Reading an Interface Residue by Residue: A Minibinder on 5-Dehydro-2-deoxygluconokinase

Consider the chemical problem first. The site on this bacterial enzyme, 5-dehydro-2-deoxygluconokinase, combines a strand whose backbone can pair with a partner strand, nonpolar patches on neighboring helices, and charged side chains scattered between them. A binder has to satisfy all three at once: it must pair with the strand, cover the greasy surface, and leave few charges without a partner. Nothing here was measured in a laboratory; the structures and the binding outcomes are all computed predictions.

Target sequence: MIIVTPDAQRTMQTCLGSAGNVAPADVDESLIQRAKVTYLEGYLWDTPLAKKAYIRAAELAHAAGRKVALTLSDKFCVDRHLRDFQDLVEGHIDILFANEEEIKALCEVSSFDAALPAIKGKCEIAVLTRSEKGAVIVNAGAPVKVAAEPVTKLVDTTGAGDLFAAGFLYGYTRDMELARCGRIAAICAAEVISHVGARPEVSLSAFVEQRL

The binder is a 69-residue minibinder with three strands, a long acidic loop and two helices. In each round, substitutions are made in the template, meaning the best design so far, and the mutant is compared with it.

Starting binder sequence: QEVVESYEFAGAKFIIIFDDDGLISGILLLAPDDDDDDDDDDDFFRAFAALAELRGMNREEVREFFRSR

This is the structural model for those sequences.
């Protein structure tokens, strides 16, 4: 077991280095400081170690002026750890990715429309997906609606949310407007659901360029 | 035993936390900002696709996933 202590910088380095398959601990801190976005996965976020590790990583990223993103990934995990997810989002997350059911759970509301004002101001940007209904991006201004990208044949939804987030962050890290980021996200998700598995079968950068 | 492991794939760093049963309890993906990378833009997407494949794996499956790549 790896123990997290109040001396979080040294402890984080020790935890990361103790796995034995990891580059030296100073490389880990440098990578967080250099990463434009630190992306946190909310799937099965059930242990005290994982909860402390996410907070420490967010603190390191923000100390270097960098952004932190979170994907909720699982409504049932949100329900099990609701207060911890709410605290993480409000205290540490700049960009939130969630589907309709996850955001309703996080905000404790019964409709998607009620989630929009509930999440506004809790983090800088919330990217909220609605499957075939597209997505809504919430920031300080008016919500930005994103149309779903048409697909010829829906084959496998595995990875749709992950590649939506990837497409959004691809545009975001290139300083594109939110509507363009959402457009790219929708195109990437459409490619991924058109085949088996989550691995892109084409160059997504080229695929996106053709459709912008 | 809760364990932390780190992997590199597609130019990104993955930090993976496992619970006492060897199930994933956390994943951090560090997406680099470095424009002097020799890899193409599609490595960015490959890194995120790996998250989708990792979800639900145990520790041995994660090790094999990164070893085979």
């Amino acid at each position: 077991m790896i123990i997290v202590t109040p001396d979080a910088q040294r402890t984080m380095q020790t935890c990361l280095g103790s796995a034995g398959n990891v580059a030296p601990a100073d490389v880990d801190e440098s990578l967080i400081q250099r990463a434009k976005v630190t992306y946190l996965e909310g799937y099965l976020w059930d242990t005290p170690l994982a909860k402390k590790a996410y907070i420490r990583a967010a603190e390191l990223a923000h100390a270097a002026g960098r952004k932190v993103a979170l994907t909720l990934s699982d409504k049932f995990c949100v329900d099990r750890h609701l207060r911890d997810f709410q605290d993480l989002v409000e205290g540490h997350i700049d960009i939130l990715f969630a589907n309709e059911e996850e955001i309703k759970a996080l905000c404790e509301v019964s409709s998607f429309d009620a989630a929009l004002p509930a999440i506004k101001g809790k983090c800088e940007i919330a990217v909220l997906t609605r499957s075939e209904k597209g997505a809504v991006i919430v920031n300080a201004g008016a919500p930005v609606k994103v149309a779903a990208e048409p697909v010829t044949k829906l084959v496998d939804t595995t990875g749709a949310g992950d590649l939506f987030a990837a497409g959004f962050l691809y545009g975001y890290t290139r300083d594109m407007e939110l509507a363009r980021c959402g457009r790219i996200a929708a195109i990437c998700a459409a490619e991924v659901i058109s085949h088996v598995g989550a691995r892109p079968e084409v160059s997504l950068s080229a695929f996106v360029e053709q459709r912008l | 035993q809760e364990v932390v492991e780190s992997y590199e794939f597609a130019g990104a760093k993955f930090i993976i936390i496992f619970d006492d049963d060897g199930l994933i309890s956390g994943i951090l993906l560090l997406a680099p900002d470095d424009d002097d990378d020799d890899d193409d833009d599609d490595d960015f997407f490959r890194a995120f696709a790996a998250l989708a494949e990792l979800r639900g794996m145990n520790r041995e499956e994660v090790r094999e996933f990164f070893r085979s790549r």

The first mutant is V4F/I15Q/L29R/P32Q. In the template, V4 on the first strand rests on target L16, and L29 on the third strand pairs backbone to backbone with target Y39 and lies against it. I15 and P32 have no lasting contact. V4F/I15Q/L29R/P32Q and predicted binding to the target: direction, none. F4 now reaches target D26, V27 and L49, Q15 hydrogen-bonds to the backbone of target D26 and D28, and Q32 bonds with target R34. R29 keeps everything L29 had, since the pairing there belongs to the backbone. Why the added contacts bring no gain, the contacts themselves don't say. The template is unchanged.

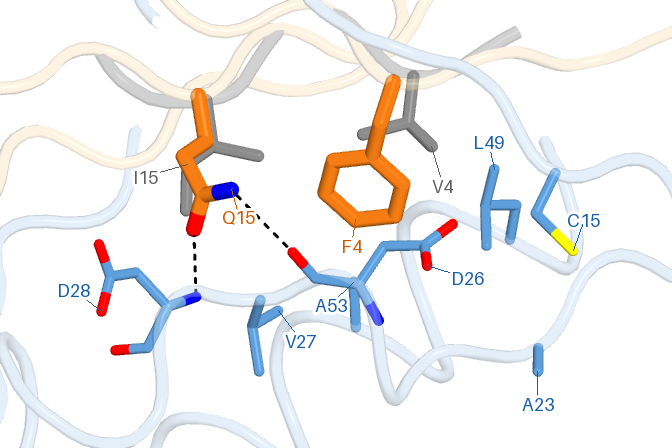
V4F and I15Q in close-up, with the old side chains gray, the new ones orange and target residues including D26, V27 and L49 blue. The close-ups each come from a single predicted structure, whose polar contacts are dashed; the discussion ignores those that don't recur across predictions.

The next mutant is A31I/A52S. A31, on the third strand, pairs through its backbone with target V37; A52, on the first helix, sits against target D162. Introduced into this binder, A31I/A52S is predicted to be an improvement for binding. I31 pairs with target K36 as well as V37, and its side chain now covers V37. S52 hydrogen-bonds to D162 through both side chain and backbone. A larger nonpolar side chain over a valine, and a hydroxyl beside an acid, are both sensible chemistry, but the pose also shifts and the two changes are not separated. Both are carried forward.

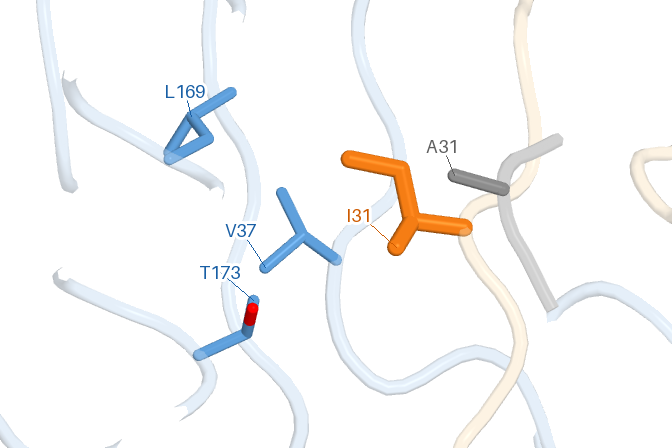
A31I in close-up, with target V37, L169 and T173.

Now take Q1R/V4I. Q1 touches nothing lasting, and V4 in the new template lies on target V27. The Q1R/V4I variant's predicted affinity probably stays level with the template's. R1 finds no partner, while I4 moves to target L49 as the pose shifts. One nonpolar contact is exchanged for another, which may be why little changes. The template stays.

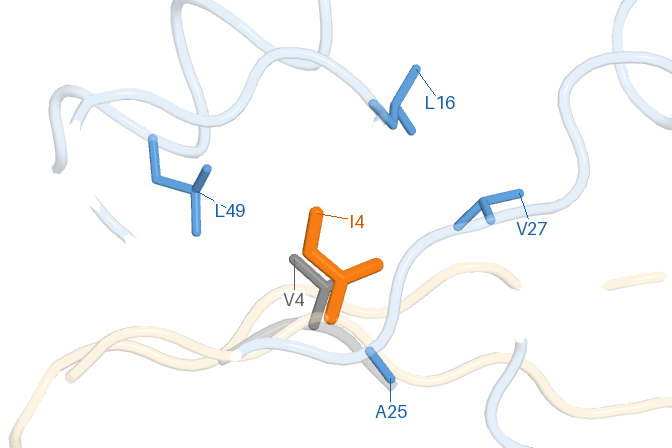
V4I in close-up, with target L16, A25, V27 and L49.

The mutant E5M/E8M/F66P/R69K changes two first-strand acids, a second-helix phenylalanine and the last residue. Only R69 is near the target, as a like charge close to R199. E5M/E8M/F66P/R69K vs. the template (predicted binding): a large advantage to the template. M8 gains target M12, K69 just grazes R199, and binder A49 now rests on R199. These contacts don't explain so large a drop. Proline fits poorly inside a helix, so F66P is a reasonable suspect, though an unproven one. The template stays.

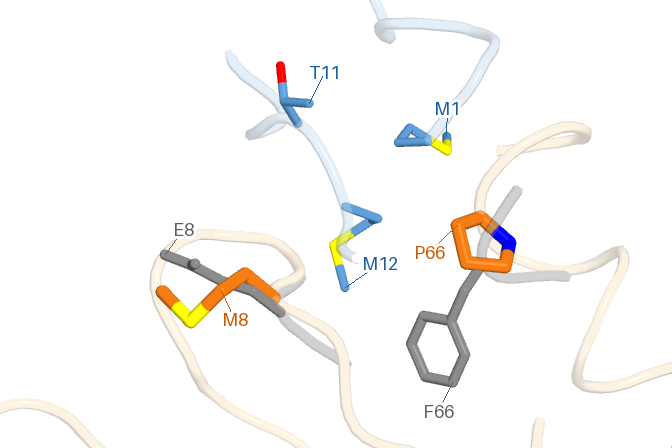
E8M and F66P in close-up, with target M1, T11 and M12.

In E2N/V4W/E8Q/F9M, E2 starts out against target L49 and V4 against target V27, while E8 and F9 make no lasting contact. I'd call E2N/V4W/E8Q/F9M a loser for binding the target, as far as the prediction goes. N2 keeps L49 and adds a hydrogen bond to target T47, and W4 covers V27 and A53. Elsewhere, I17 gives up L49 for Y54, and S25 loses its hydrogen bond to T47. The bulk of tryptophan may be what disturbs these neighbors. The template stays.

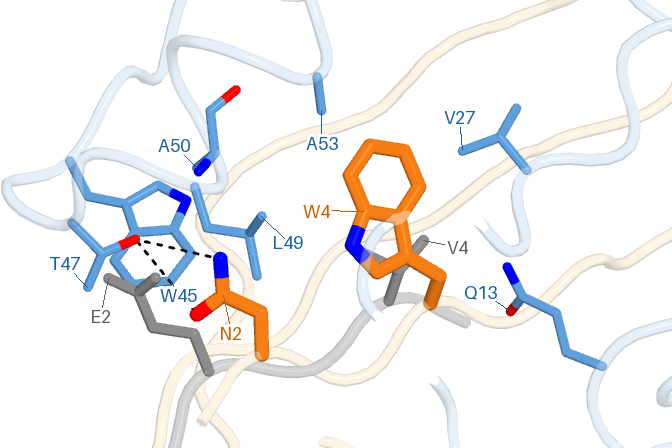
V4W and E2N in close-up, with target residues including V27, T47, L49 and A53.

V4I returns in V4I/M57K. V4 lies on target V27, and M57, in a loop, contacts nothing. V4I/M57K and predicted binding to the target: direction, none. I4 now sits on target V22 and L49, and K57 is as free of the target as M57 was. Valine and isoleucine are close in character, which fits a level result. The template stays.

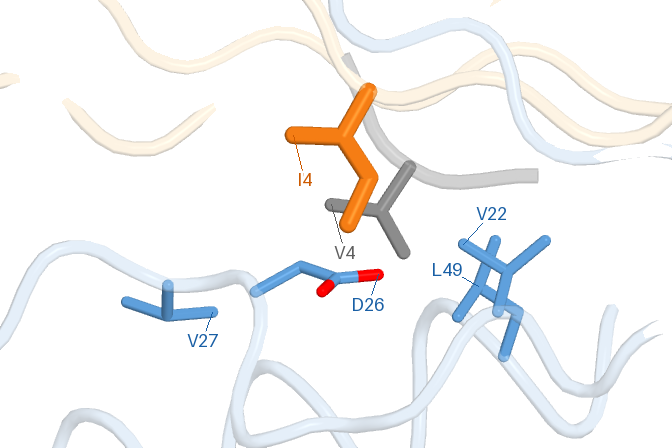
V4I in close-up, with target V22, D26, V27 and L49.

The mutant L28I/D41P touches the third strand and the acidic loop. L28 lies on target L40 and Y54; D41 only brushes target Y170 and S205. Introduced into this binder, L28I/D41P is predicted to be a neutral change for binding. I28 holds the same two residues, as an isomer of the same size might. P41 settles more firmly on Y170 and S205, and L30 adds target A35, but S52 loses its backbone hydrogen bond to D162. The template stays.

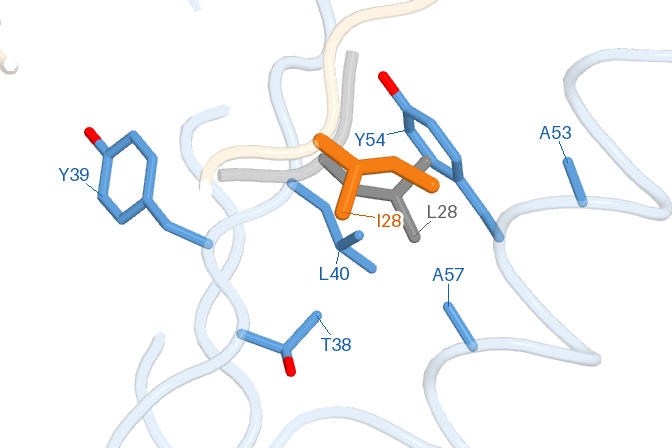
L28I in close-up, with target residues including L40, A53 and Y54.

Next comes S6N/I31V. S6 grazes target D26; I31 pairs with target K36 and V37 and covers V37. The S6N/I31V variant's predicted affinity probably stays level with the template's. V31 keeps all of I31's contacts, N6 touches nothing, and D33 no longer lies against K36. Valine is smaller but still nonpolar, and that appears to be enough here. The template stays.

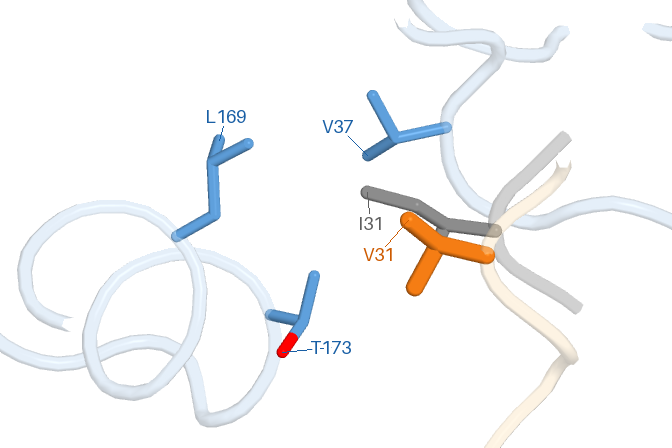
I31V in close-up, with target V37, L169 and T173.

In I17L/L29I, I17 on the second strand covers target L49 and A50, and L29 pairs with target Y39. I17L/L29I vs. the template (predicted binding): a tie. L17 keeps A50 but leaves L49, and I29 repeats L29's contacts exactly. The pose shifts, L51 gains target E41 and D162, and S25 loses its bond to T47. Gains and losses may roughly cancel. The template stays.

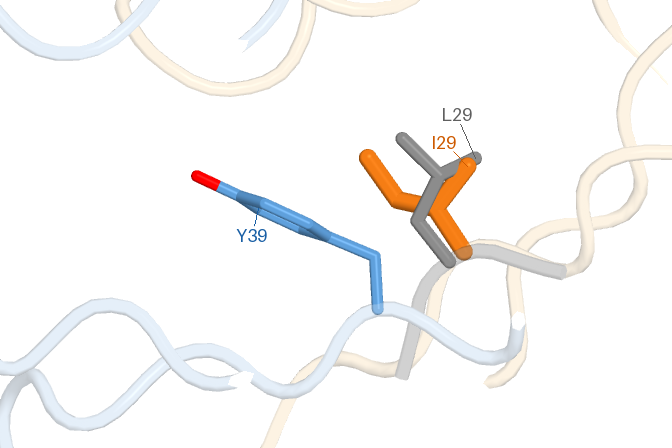
L29I in close-up, with target Y39.

The mutant F9Q/I15W/L30W/R69D brings in two tryptophans. I15 lies on target V27 and I32, L30 on target L31, I32 and T38, R69 is a like charge near target R199, and F9 is free. I'd call F9Q/I15W/L30W/R69D a loser for binding the target, by prediction. W30 keeps its contacts and adds A35 and a hydrogen bond to T38, yet W15 loses I32, and D69 makes no use of R199. I31 loses both its pairing with V37 and its cover of it. Two large rings on adjacent strands may be pushing the sheet out of place. The template stays.

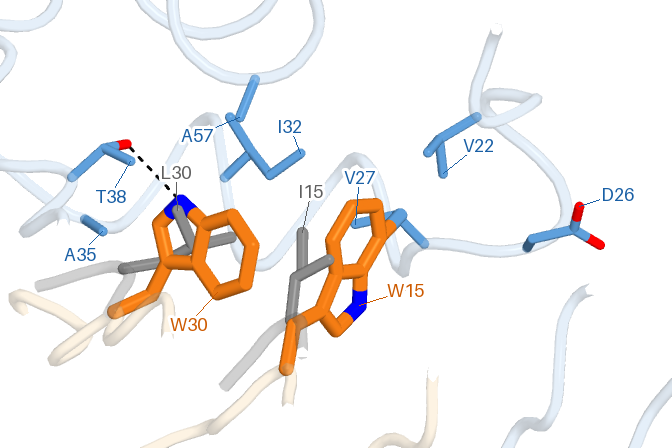
L30W and I15W in close-up, with target residues including V27, I32, A35 and T38.

In V4I/E8K/F44V/F66L, V4 lies on target V27, and F44, on the first helix, covers target A166, L169 and Y170. E8 and F66 are free. V4I/E8K/F44V/F66L and predicted binding to the target: direction, none. V44 keeps only Y170, I4 merely grazes M12, Q13, T14 and D26, and K8 brushes target D7 and Q9. L30 adds A35 and F48 adds A165, which may offset the smaller side chain at 44. The template stays.

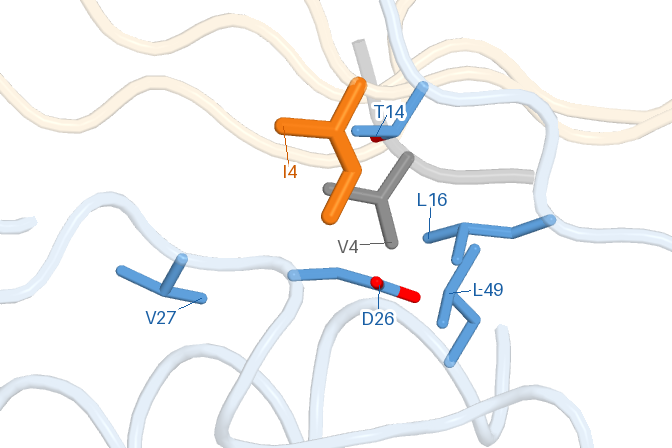
V4I in close-up, with target T14, L16, D26, V27 and L49.

The mutant Y7T/G26I/E53D/F66Q includes a glycine on the third strand. G26 grazes target Y54, E53 lies on target R199 and forms a salt bridge with it, and Y7 and F66 are free. Introduced into this binder, Y7T/G26I/E53D/F66Q is predicted to be a severe setback for binding. D53 keeps the salt bridge but not the packing. I26 only skims Y39, E41 and Y54, while the pose shifts, the neighboring I27 loses its backbone hydrogen bond to Y54, and I17 leaves A50. A branched side chain where there was only hydrogen may crowd the strand, but four changes came together. The template stays.

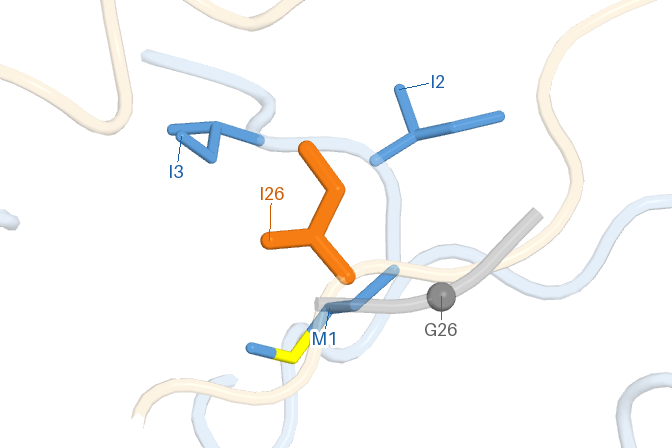
G26I in close-up, the old binder laid onto the new pose, with target M1, I2 and I3.

Now L28I/D34P/F44I/F65W. L28 lies on target L40 and Y54, F44 on target A166, L169 and Y170; D34 and F65 have no lasting contact. The L28I/D34P/F44I/F65W variant's predicted affinity probably rises above the template's. I28 holds L28's contacts, I44 keeps L169 and Y170, and W65 just reaches R199. P34 newly rests on target T173 and R174, D33 switches its salt bridge from R66 to K36, and S52 loses its backbone bond to D162. The new nonpolar contact at P34 may help, but nothing isolates it. All four are carried forward.

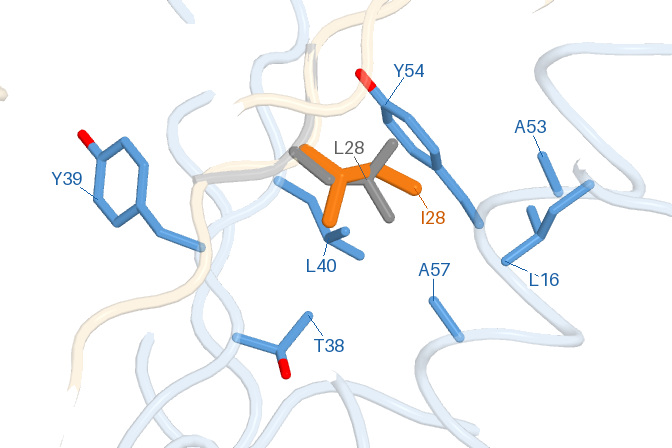
L28I in close-up, with target residues including L40, A53 and Y54.

In V4I/F48L, V4 now only skims target L16 and L49, while F48, on the first helix, covers target Y39, D162, A165 and A166. V4I/F48L vs. the template (predicted binding): a tie. I4 settles on L49; L48 keeps Y39 and A166 only. I28 adds A53 and I31 adds Y39, so other nonpolar contacts may make up for the lost ring. The template stays.

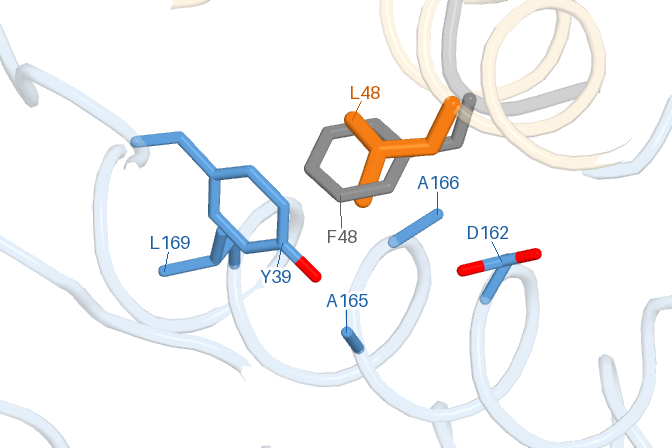
F48L in close-up, with target Y39, D162, A165, A166 and L169.

The mutant I31L/A49S/L51R/R55Y changes four interface positions. I31 pairs with target K36 and V37, A49 skims target L163, A198, R199 and P200, L51 lies on target Y39, and R55 forms salt bridges with target E41 and D162 and rests on Y43. I'd call I31L/A49S/L51R/R55Y a loser for binding the target, on the computed evidence. L31 keeps its pairing and adds L169, S49 rests on R199, and R51 takes over the salt bridges that Y55, now on L44, gives up. The charge pairing is thus moved rather than increased, which may be part of the reason. The template stays.

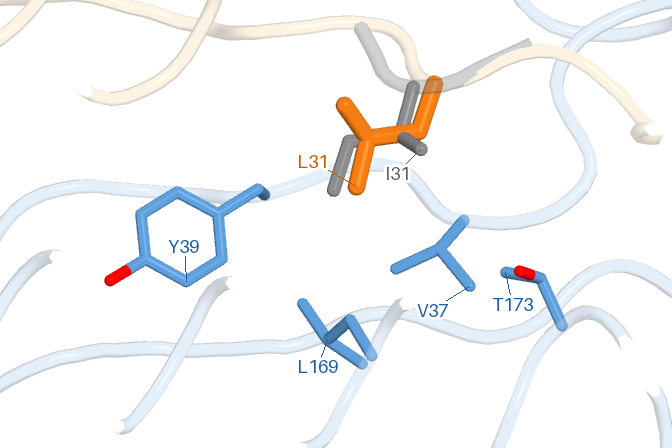
I31L in close-up, with target V37, Y39, L169 and T173.

In F45L/L51R, F45 fills a pocket formed by target L163, A166, Y170, C188, L204 and S205, and L51 lies on target Y39. F45L/L51R and predicted binding to the target: direction, downward. L45 reaches only L163, C188 and L204. R51 gains salt bridges with E41 and D162, but D41 loses its own with R174, and D42 loses a hydrogen bond to S203. Leucine is smaller than phenylalanine and probably leaves the pocket underfilled. The template stays.

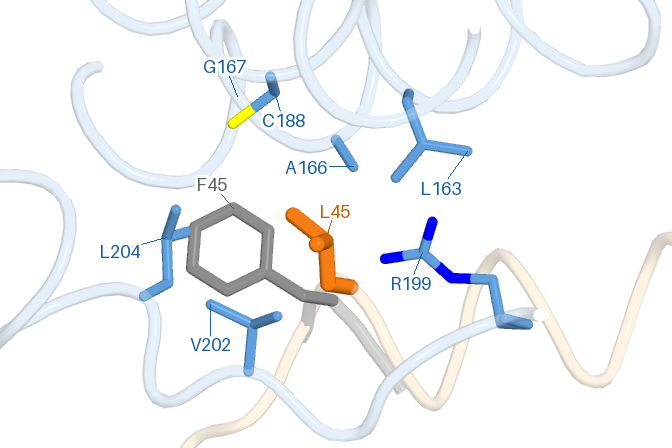
F45L in close-up, with target residues including L163, A166, C188 and L204.

The mutant I17F/I31P/D42S/R55V also changes four contact positions. I17 covers target L49 and A50, I31 pairs with K36 and V37, D42 hydrogen-bonds to S203, L204 and S205, and R55 bridges E41 and D162. Introduced into this binder, I17F/I31P/D42S/R55V is predicted to be a severe setback for binding. The model finds no placement it can trust, so there are no new contacts to read. Proline has no backbone N-H to offer a partner strand, which makes I31P a likely contributor, but the others are not cleared. The template stays.

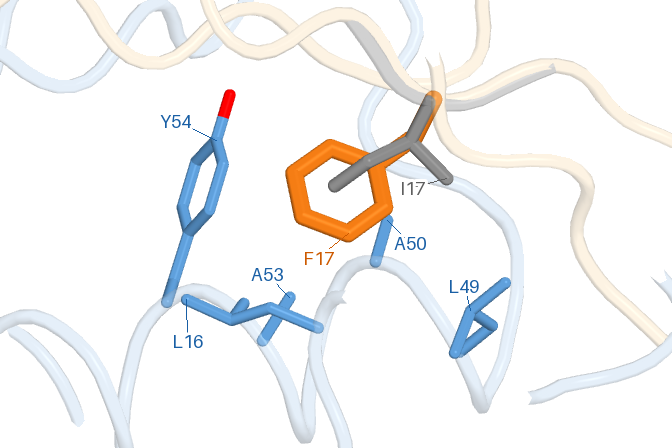
I17F in close-up, the variant laid onto the earlier design's pose, with target L16, L49, A50, A53 and Y54.

In S6T/P32F/D40E/M57K, S6 grazes target D26 and P32 grazes target K36; D40 and M57 are free. The S6T/P32F/D40E/M57K variant's predicted affinity probably stays level with the template's. F32 now lies on target R34 and A35, T6 skims I3, and D39 gains a salt bridge with R174, while D33 loses its own with K36. One salt bridge gained for one lost may leave the balance where it was. The template stays.

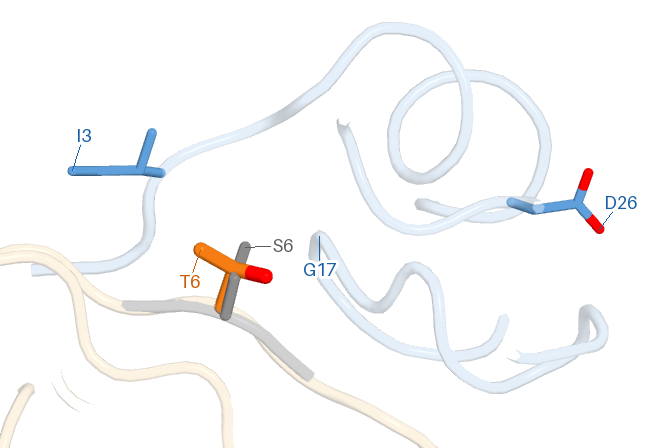
S6T in close-up, with target I3, G17 and D26.

The best design overall is therefore the one carrying A31I/A52S and L28I/D34P/F44I/F65W, and it is predicted to bind better than the start.

Final binder sequence: QEVVESYEFAGAKFIIIFDDDGLISGIILLIPDPDDDDDDDDDIFRAFAALSELRGMNREEVREWFRSR

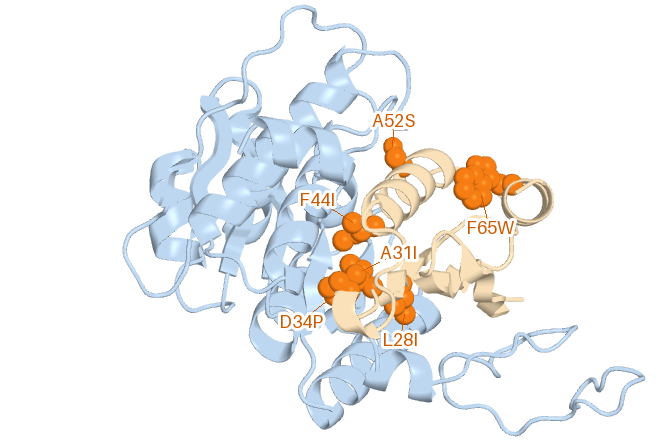
The whole final complex, target pale blue and binder pale orange, with the side chains that differ from the start as orange spheres.

What does this target want from a binder, as far as the predictions go? First, a well-formed third strand. I27, L29 and I31 pair by backbone with target E41, Y39, and K36 and V37. Position 31 favors a branched nonpolar side chain, isoleucine or valine; leucine and proline there appear only in mutants that fall, always with other changes. Position 29 accepts leucine, isoleucine or arginine, and position 28 leucine or isoleucine. Glycine at 26 is best left alone.

Second, nonpolar cover. F45 is the side chain to protect, since its pocket seems to want the full ring. Positions 44 and 48 are more forgiving, and 4 takes valine, isoleucine or phenylalanine. Tryptophan at 4, 15 or 30 is seen only in losing groups.

Third, charges in the right places. The predictions favor keeping D42 by the serines, E53 by R199, and R55 by E41 and D162. L51 should stay nonpolar: arginine there makes salt bridges, yet both mutants carrying it fall. S52 beside D162 and P34 beside T173 and R174 belong to the winning groups, though neither was tested alone. Finally, avoid proline in the pairing strand or the second helix, and expect little from swaps at positions such as 57 that never meet the target.